# Mutational analysis of a minibinder for a YlxR domain-containing protein

The target was a YlxR domain-containing protein from Bacillota.

Target sequence: MARVKKIPLRMCVGCQEMHPKKEMLRVVRTPDGQILLDPTGKKSGRGAYVCRNVTCLQQAVKARRLERALGQPVSPEVLAALEAGVVS

Starting binder sequence: SLEDELLHDVIDFVQELVFFGGGMSARNMRITVREVRDEVLDLSNRNIRRVIRVTRRLIRENPGLSRRILRRLREIIRIARRVIRRNQ

A model of the two together, with the target as the first chain:
Amino acid sequence: MARVKKIPLRMCVGCQEMHPKKEMLRVVRTPDGQILLDPTGKKSGRGAYVCRNVTCLQQAVKARRLERALGQPVSPEVLAALEAGVVS
Amino acid sequence: SLEDELLHDVIDFVQELVFFGGGMSARNMRITVREVRDEVLDLSNRNIRRVIRVTRRLIRENPGLSRRILRRLREIIRIARRVIRRNQ
């Protein structure tokens, strides 16, 4: 019998709970140092996953989990851009 | 391809442990290793060897990893080697 495809789990760096990867957004630091949303999961660079809501994103930044995961501070301008992308 | 997707998923899991395993509960670390094992079982031995190589490189490049995280990364390497042996 063919193996049933399973959706991988990832940890949200905001709430720190495991969720299906497809329910989350990847935030990536590209090799040239940009921090952006990666909706397909295919952009090169270090990534972290966050639930599709502003609360988890803000928690991840406030607790410095996103900075730690990406190895780079998240400026207020970048956070605002990420928040705008999360609600869309 | 499907196998390329699985390889990228496994590598993402290893990076998750390396870059924000310090904020993971013991439960979430066990889940992450289990997800890695399940995906490694579906990889060719060629790609399993790539997982081992990437994991070893990340250990070398990140000398400040805690003993808890190192134990899980080494566990991934042991699982990967066991699967290679059983496939041969």
């Amino acid at each position: 019998m063919a193996r049933v495809k399973k959706i991988p789990l990832r940890m949200c760096v905001g709430c720190q709970e495991m969720h299906p990867k497809k329910e989350m957004l990847r935030v990536v630091r590209t090799p040239d140092g940009q921090i952006l949303l990666d909706p397909t999961g295919k952009k090169s660079g270090r990534g972290a996953y966050v639930c599709r809501n502003v609360t988890c994103l803000q928690q991840a930044v406030k607790a410095r989990r996103l900075e730690r995961a990406l190895g780079q501070p998240v400026s207020p301008e970048v956070l605002a851009a990420l928040e705008a992308g999360v609600v869309s | 391809s499907l196998e390329d997707e699985l390889l990228h998923d496994v590598i993402d899991f290893v990076q998750e442990l390396v870059f924000f395993g310090g904020g993971m509960s013991a439960r979430n670390m066990r889940i992450t290793v289990r997800e890695v094992r399940d995906e490694v079982l579906d990889l060719s031995n060629r790609n399993i060897r790539r997982v081992i190589r990437v994991t070893r490189r990340l250990i070398r490049e990140n000398p400040g990893l805690s003993r808890r995280i190192l134990r899980r990364l080494r566990e991934i390497i042991r699982i990967a080697r066991r699967v290679i042996r059983r496939n041969q």

All structures and binding outcomes were computational predictions, and none was measured experimentally.

## Trial 1: D12E

With D12E, affinity for the target was predicted to increase. On helix 1 of the binder, D12 had only grazed target R10, R26 and Y49. E12 formed salt bridges with both arginines, and it hydrogen-bonded to Y49 and packed against it. Binder E16 also came to rest against target R10. The extra methylene of glutamate probably brought the same negative charge within reach of this basic site. The variant became the baseline.

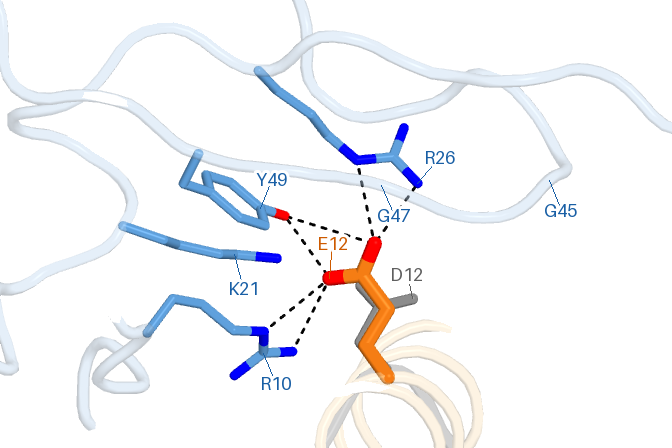
D12E beside target R10, R26 and Y49, with the old side chain in gray, the new one in orange and target residues in blue. Dashes in these pictures mark polar contacts in a single prediction; a bond that most other predictions lack is treated as absent in the text.

## Trial 2: H8F

H8F was evaluated for its effect on binding, and the prediction was strongly favorable. H8, on binder helix 1, had made marginal contact with target R26, G41 and K43. F8 packed against target R26 and K42, and binder E12 added packing against target R10. The larger, nonpolar ring plausibly suited the aliphatic stems of these basic side chains. H8F was carried forward.

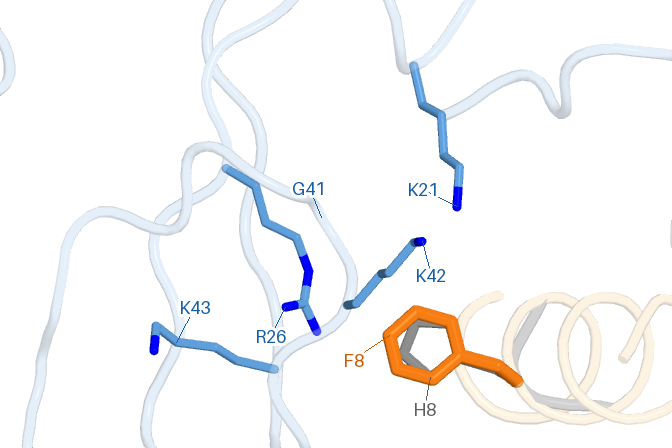
H8F with target R26, G41, K42 and K43.

## Trial 3: E35Q

Following E35Q, predicted binding was enhanced. On binder helix 2, E35 had formed a salt bridge with target K6, whereas Q35 lay against target L9 and hydrogen-bonded to its backbone. An amide, unlike a carboxylate, can donate hydrogen bonds as well as accept them, which may have made it a better partner for the main chain. E35Q joined the baseline.

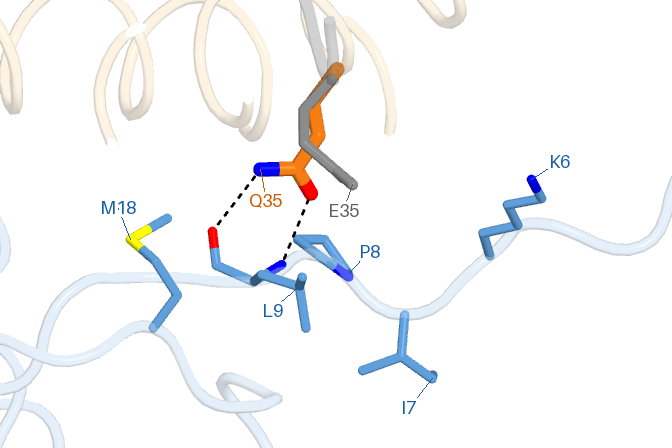
E35Q with target K6, P8 and L9.

## Trial 4: E12Y

For the E12Y variant, the computed strength of binding shrank sharply. Binder Y12 packed against target R10, A48 and Y49, but the glutamate's salt bridges and hydrogen bond were gone. The binder also shifted on the target, gaining contacts that included F19 with target R68 and F20 with target R65, while losing those from L6, F8 and D9 to target K5 or K42. Aromatic packing apparently could not replace charge pairing here. The baseline kept E12.

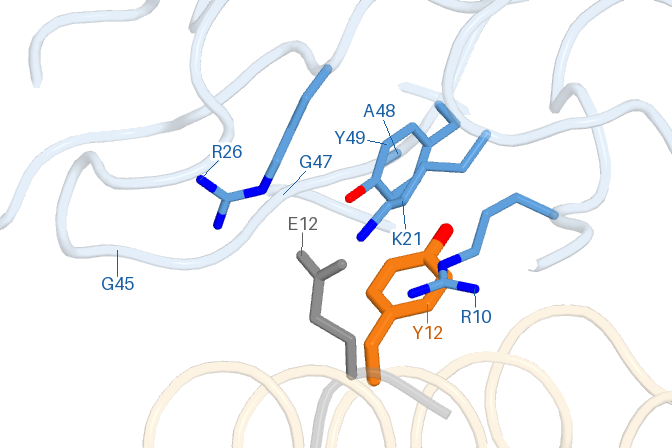
E12Y with target R10, R26, A48 and Y49.

## Trial 5: F19Y

As for F19Y, the binder was predicted to hold the target about as tightly as the baseline did. Both rings at this helix 1 position lay against target R46, and the tyrosine added a hydrogen bond to it. That bond may only have repaid the cost of taking the polar groups out of water. F19 was retained.

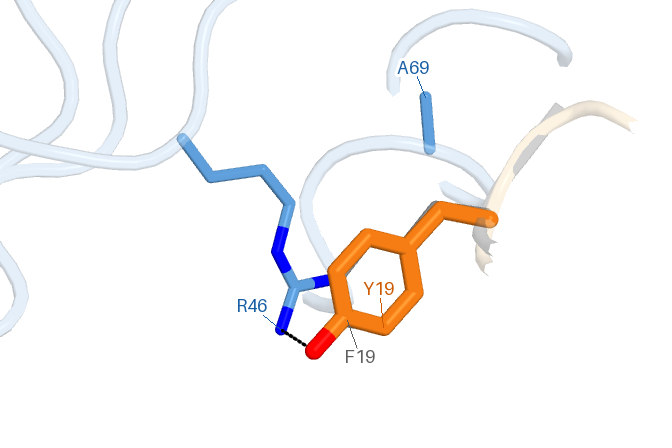
F19Y with target R46 and A69.

## Trial 6: E5Y

E5Y was examined and predicted to reduce binding. E5, on binder helix 1, had merely brushed target K5, and Y5 found no lasting partner. Binder L6 and D9 lost their contacts with target K5 and binder F8 left target K42. Binder R34 also approached the like-charged target K6, although binder D42 gained a salt bridge with target R3. Removing an acid near several lysines may have weakened general electrostatic attraction. The mutation was not kept.

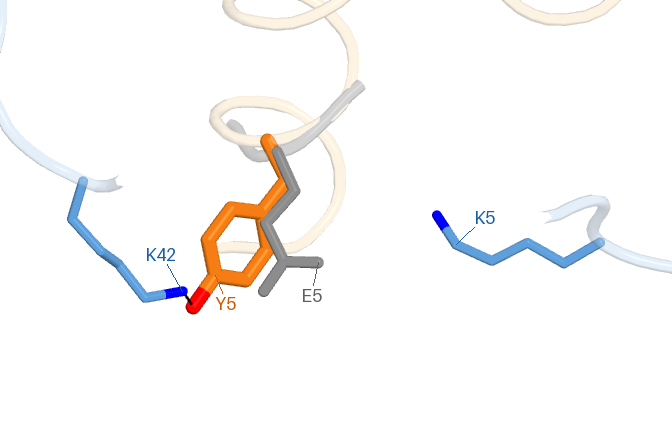
E5Y with target K5 and K42.

## Trial 7: F8L

With F8L, affinity was expected to decrease. Binder F8 had rested against target R26 and K42, whereas L8 made no persistent contact with the target. Taken with the histidine result, this suggested that neither hydrophobicity nor a small ring sufficed, and that the reach and broad nonpolar face of phenylalanine mattered. F8 stayed in the baseline.

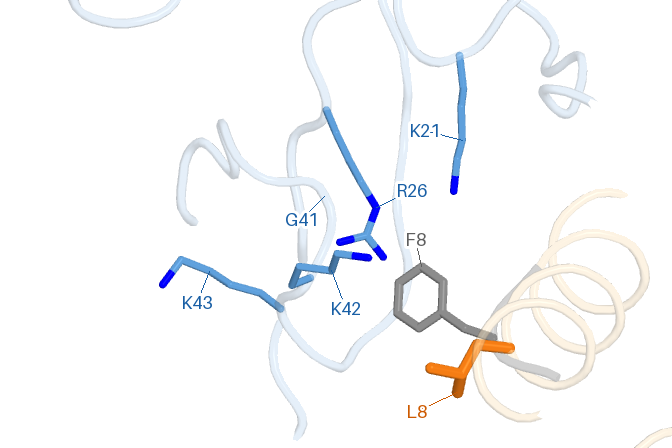
F8L with target R26 and K42.

## Trial 8: Q35M

Q35M was assessed for its effect on binding, and the prediction was strongly unfavorable. Binder M35 packed against target P8 and L9 but lacked the hydrogen bond to the L9 backbone. Contacts changed elsewhere too: among the losses, binder F8 left target R26 and binder I31 left target M18, while binder E5 and E12 gained salt bridges. Since glutamine outperformed both glutamate and methionine, its backbone hydrogen bond was probably the important feature. Q35 was retained.

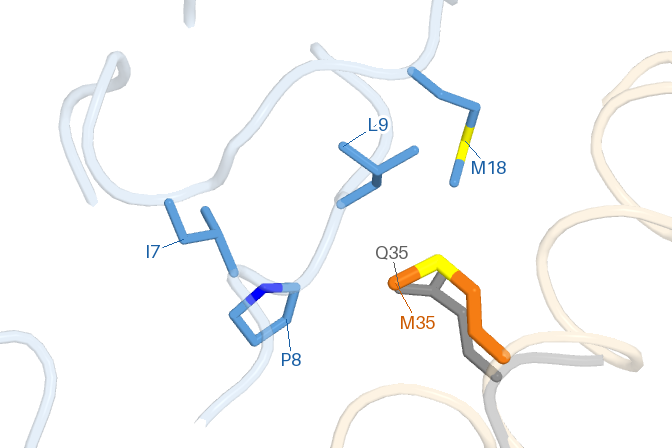
Q35M with target P8, L9 and M18.

## Trial 9: F19Q

Following F19Q, modelled binding was reduced. Binder Q19 still lay against target R46 and added hydrogen bonds to the backbone of target G47 and A69. However, binder F20 lost its packing with target A48, as did binder M24 with target M11. Because tyrosine had been tolerated, an aromatic ring at position 19 seemed to support local packing in a way that the new bonds could not replace. The baseline was unchanged.

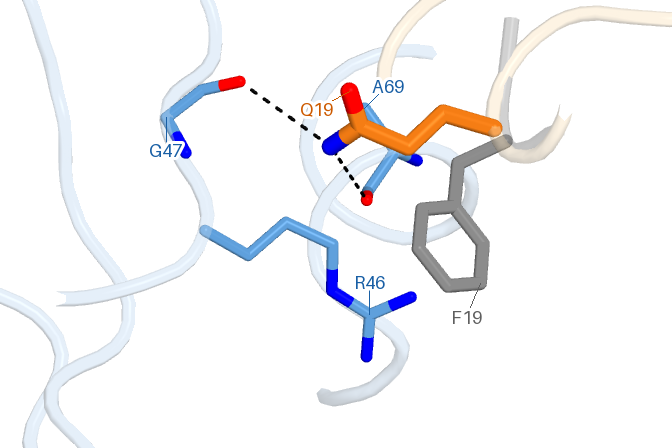
F19Q with target R46, G47 and A69.

## Trial 10: E12S

For the E12S variant, predicted binding strength fell steeply. Binder S12 hydrogen-bonded to target R10, but the salt bridges with target R10 and R26 and the contacts with target Y49 disappeared. Binder L6 and D9 also lost contact with target K5. Serine was presumably too short to span this site, and it offered no charge to the arginines. E12 remained in place.

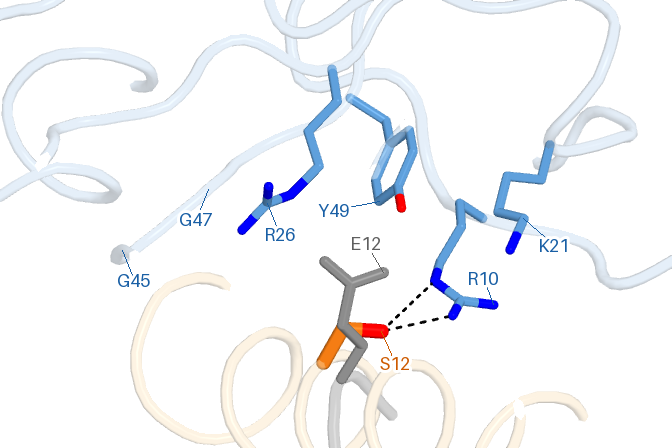
E12S with target R10, R26 and Y49.

## Trial 11: F20Q+G23M

In the case of F20Q+G23M, the binder was predicted to hold the target more tightly. F20, on binder helix 1, had packed against target V13, A48 and A69. Q20 kept the A69 contact and hydrogen-bonded to the backbone of target G47. In the adjoining binder loop, M23 preserved the glycine's backbone hydrogen bond to target Q16 and added packing against target M11, R65, R68 and A69. Elsewhere, binder F8 lost its packing with target R26.

Methionine may have covered surface that glycine left open while glutamine satisfied a backbone group, but neither mutation was tried alone, so their contributions could not be separated. Both entered the baseline.

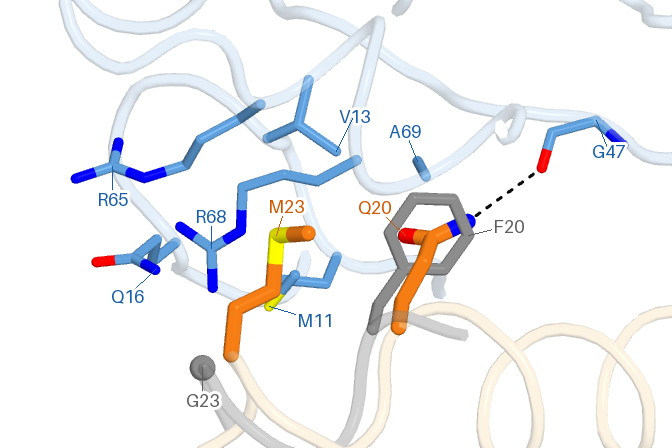
F20Q+G23M with target M11, Q16, G47, R65, R68 and A69.

## Trial 12: F13V

F13V was examined and predicted to have little effect on binding. F13, on binder helix 1, had packed against target P8 and R10, whereas V13 only skimmed R10. Binder L2, L6 and D9 lost contact with target K5, and binder L41 gained contact with target R3. The neutral result suggested that neither the ring nor those K5 contacts were essential. F13V was not carried forward.

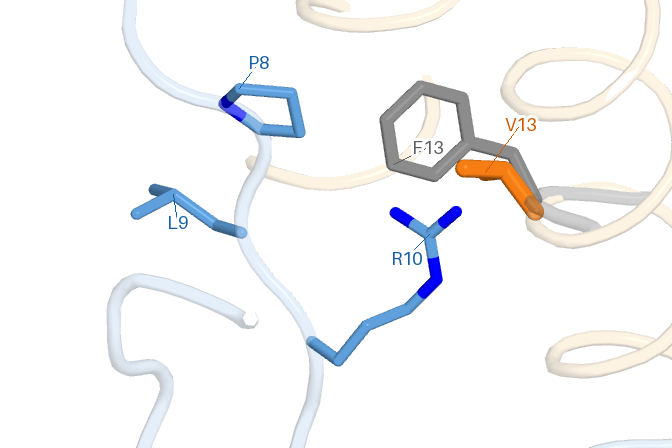
F13V with target P8, L9 and R10.

## Trial 13: I31V+D38F

With I31V+D38F, affinity was expected to stay about the same. Both positions lay on binder helix 2. V31 maintained the isoleucine's packing against target M18. D38 had been at the edge of contact with target K6, and F38 made no stable contact. The smaller branched residue appeared adequate and the added ring unused, although offsetting effects could not be excluded. Neither mutation was kept.

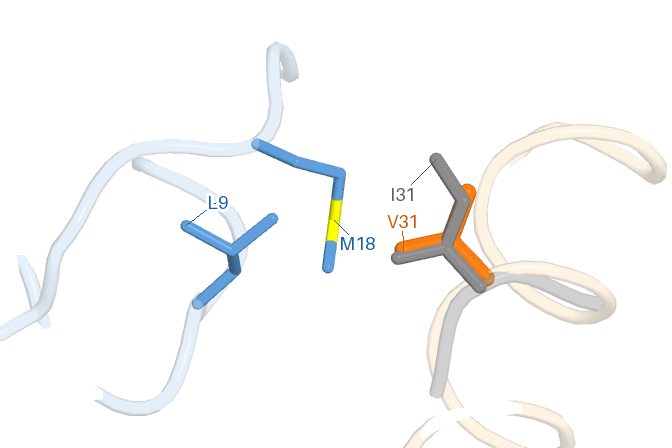
I31V with target L9 and M18.

## Trial 14: N28A

N28A was evaluated for its effect on binding, and the prediction was neutral. On binder helix 2, A28 still touched target M18 but gave up the asparagine's hydrogen bond to the backbone of target Q16. Either that bond contributed little or the helical preference of alanine made up for it. The baseline retained N28.

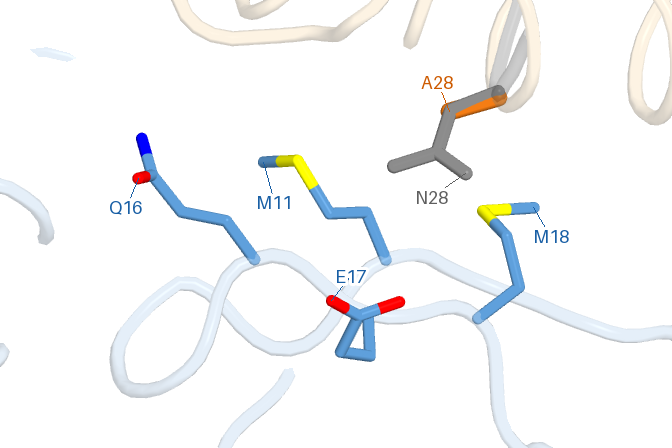
N28A with target Q16 and M18.

## Trial 15: E12K+D38L

Following E12K+D38L, computed binding was reduced. Binder K12 lost the glutamate's interactions with target R10, R26 and Y49. It hydrogen-bonded to the backbone of target G41 but placed a positive charge near R26. Binder L38, like the aspartate before it, made only glancing contact, here with target R3 and K6. Packing against target K5 and K42 was also lost. Charge reversal was the likelier cause, given the other position 12 variants, but the trial did not isolate it. The pair was not adopted.

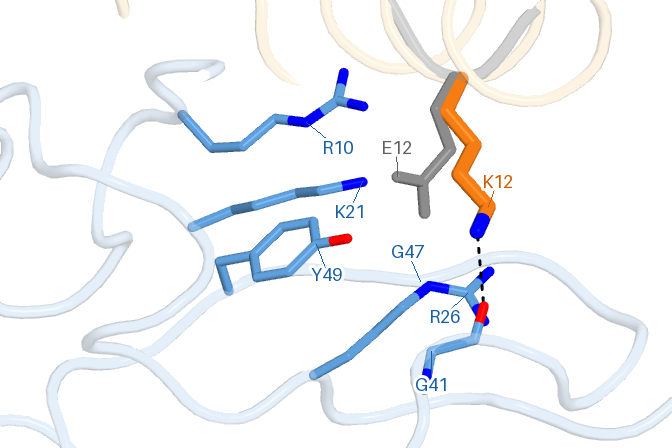
E12K with target R10, R26, G41 and Y49.

## Trial 16: F13M

For the F13M variant, predicted binding strength persisted near the baseline level. Binder M13 packed against target R10 but no longer against target P8. Binder F8 gained contact with target K43, while binder L2, L6 and D9 again parted from target K5. As with valine, position 13 appeared tolerant of another hydrophobic side chain. F13 was retained.

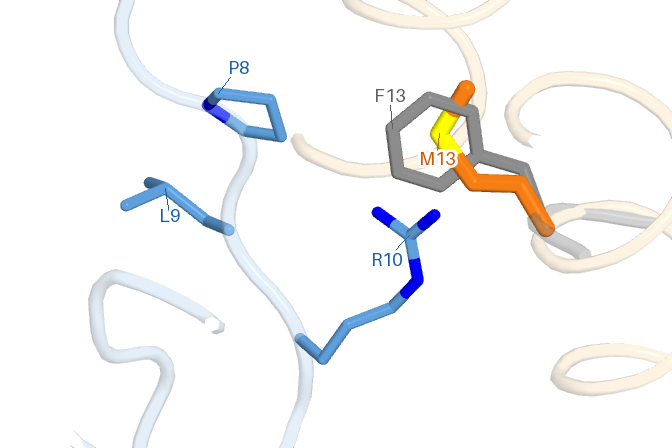
F13M with target P8, L9 and R10.

## H8F+D12E+F20Q+G23M+E35Q

The best design overall was the baseline established in trial 11, which was predicted to bind far better than the starting design.

Final binder sequence: SLEDELLFDVIEFVQELVFQGGMMSARNMRITVRQVRDEVLDLSNRNIRRVIRVTRRLIRENPGLSRRILRRLREIIRIARRVIRRNQ

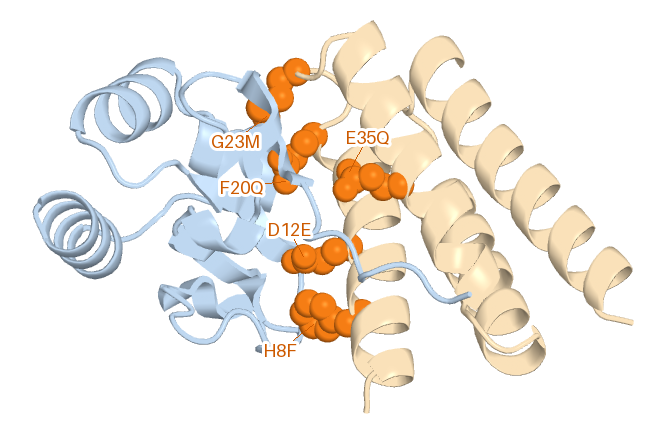
The final complex, with the target in pale blue, the binder in pale orange and side chains that differ from the start as orange spheres.

The predictions favored a binder that met this basic surface with well-placed acids, nonpolar packing and hydrogen bonds to the target backbone. On helix 1, they favored glutamate at position 12 to reach target R10, R26 and Y49, phenylalanine at 8 beside target K42, and an aromatic ring at 19 against target R46. Binder Q20 and M23 were favored as a pair, engaging the backbone of target G47 and the patch around target M11 and A69. On helix 2, glutamine was preferred at 35, facing the backbone of target L9.

Binder positions 13 and 28 tolerated the replacements tried, as did 31 and 38 when changed together. The predictions argued against a short, neutral or positive residue at 12, histidine or leucine at 8, glutamine at 19, methionine or glutamate at 35, and tyrosine in place of the acid at 5. Added contacts did not by themselves improve predicted binding, particularly when they came at the expense of charge pairing at position 12 or the backbone hydrogen bond at position 35.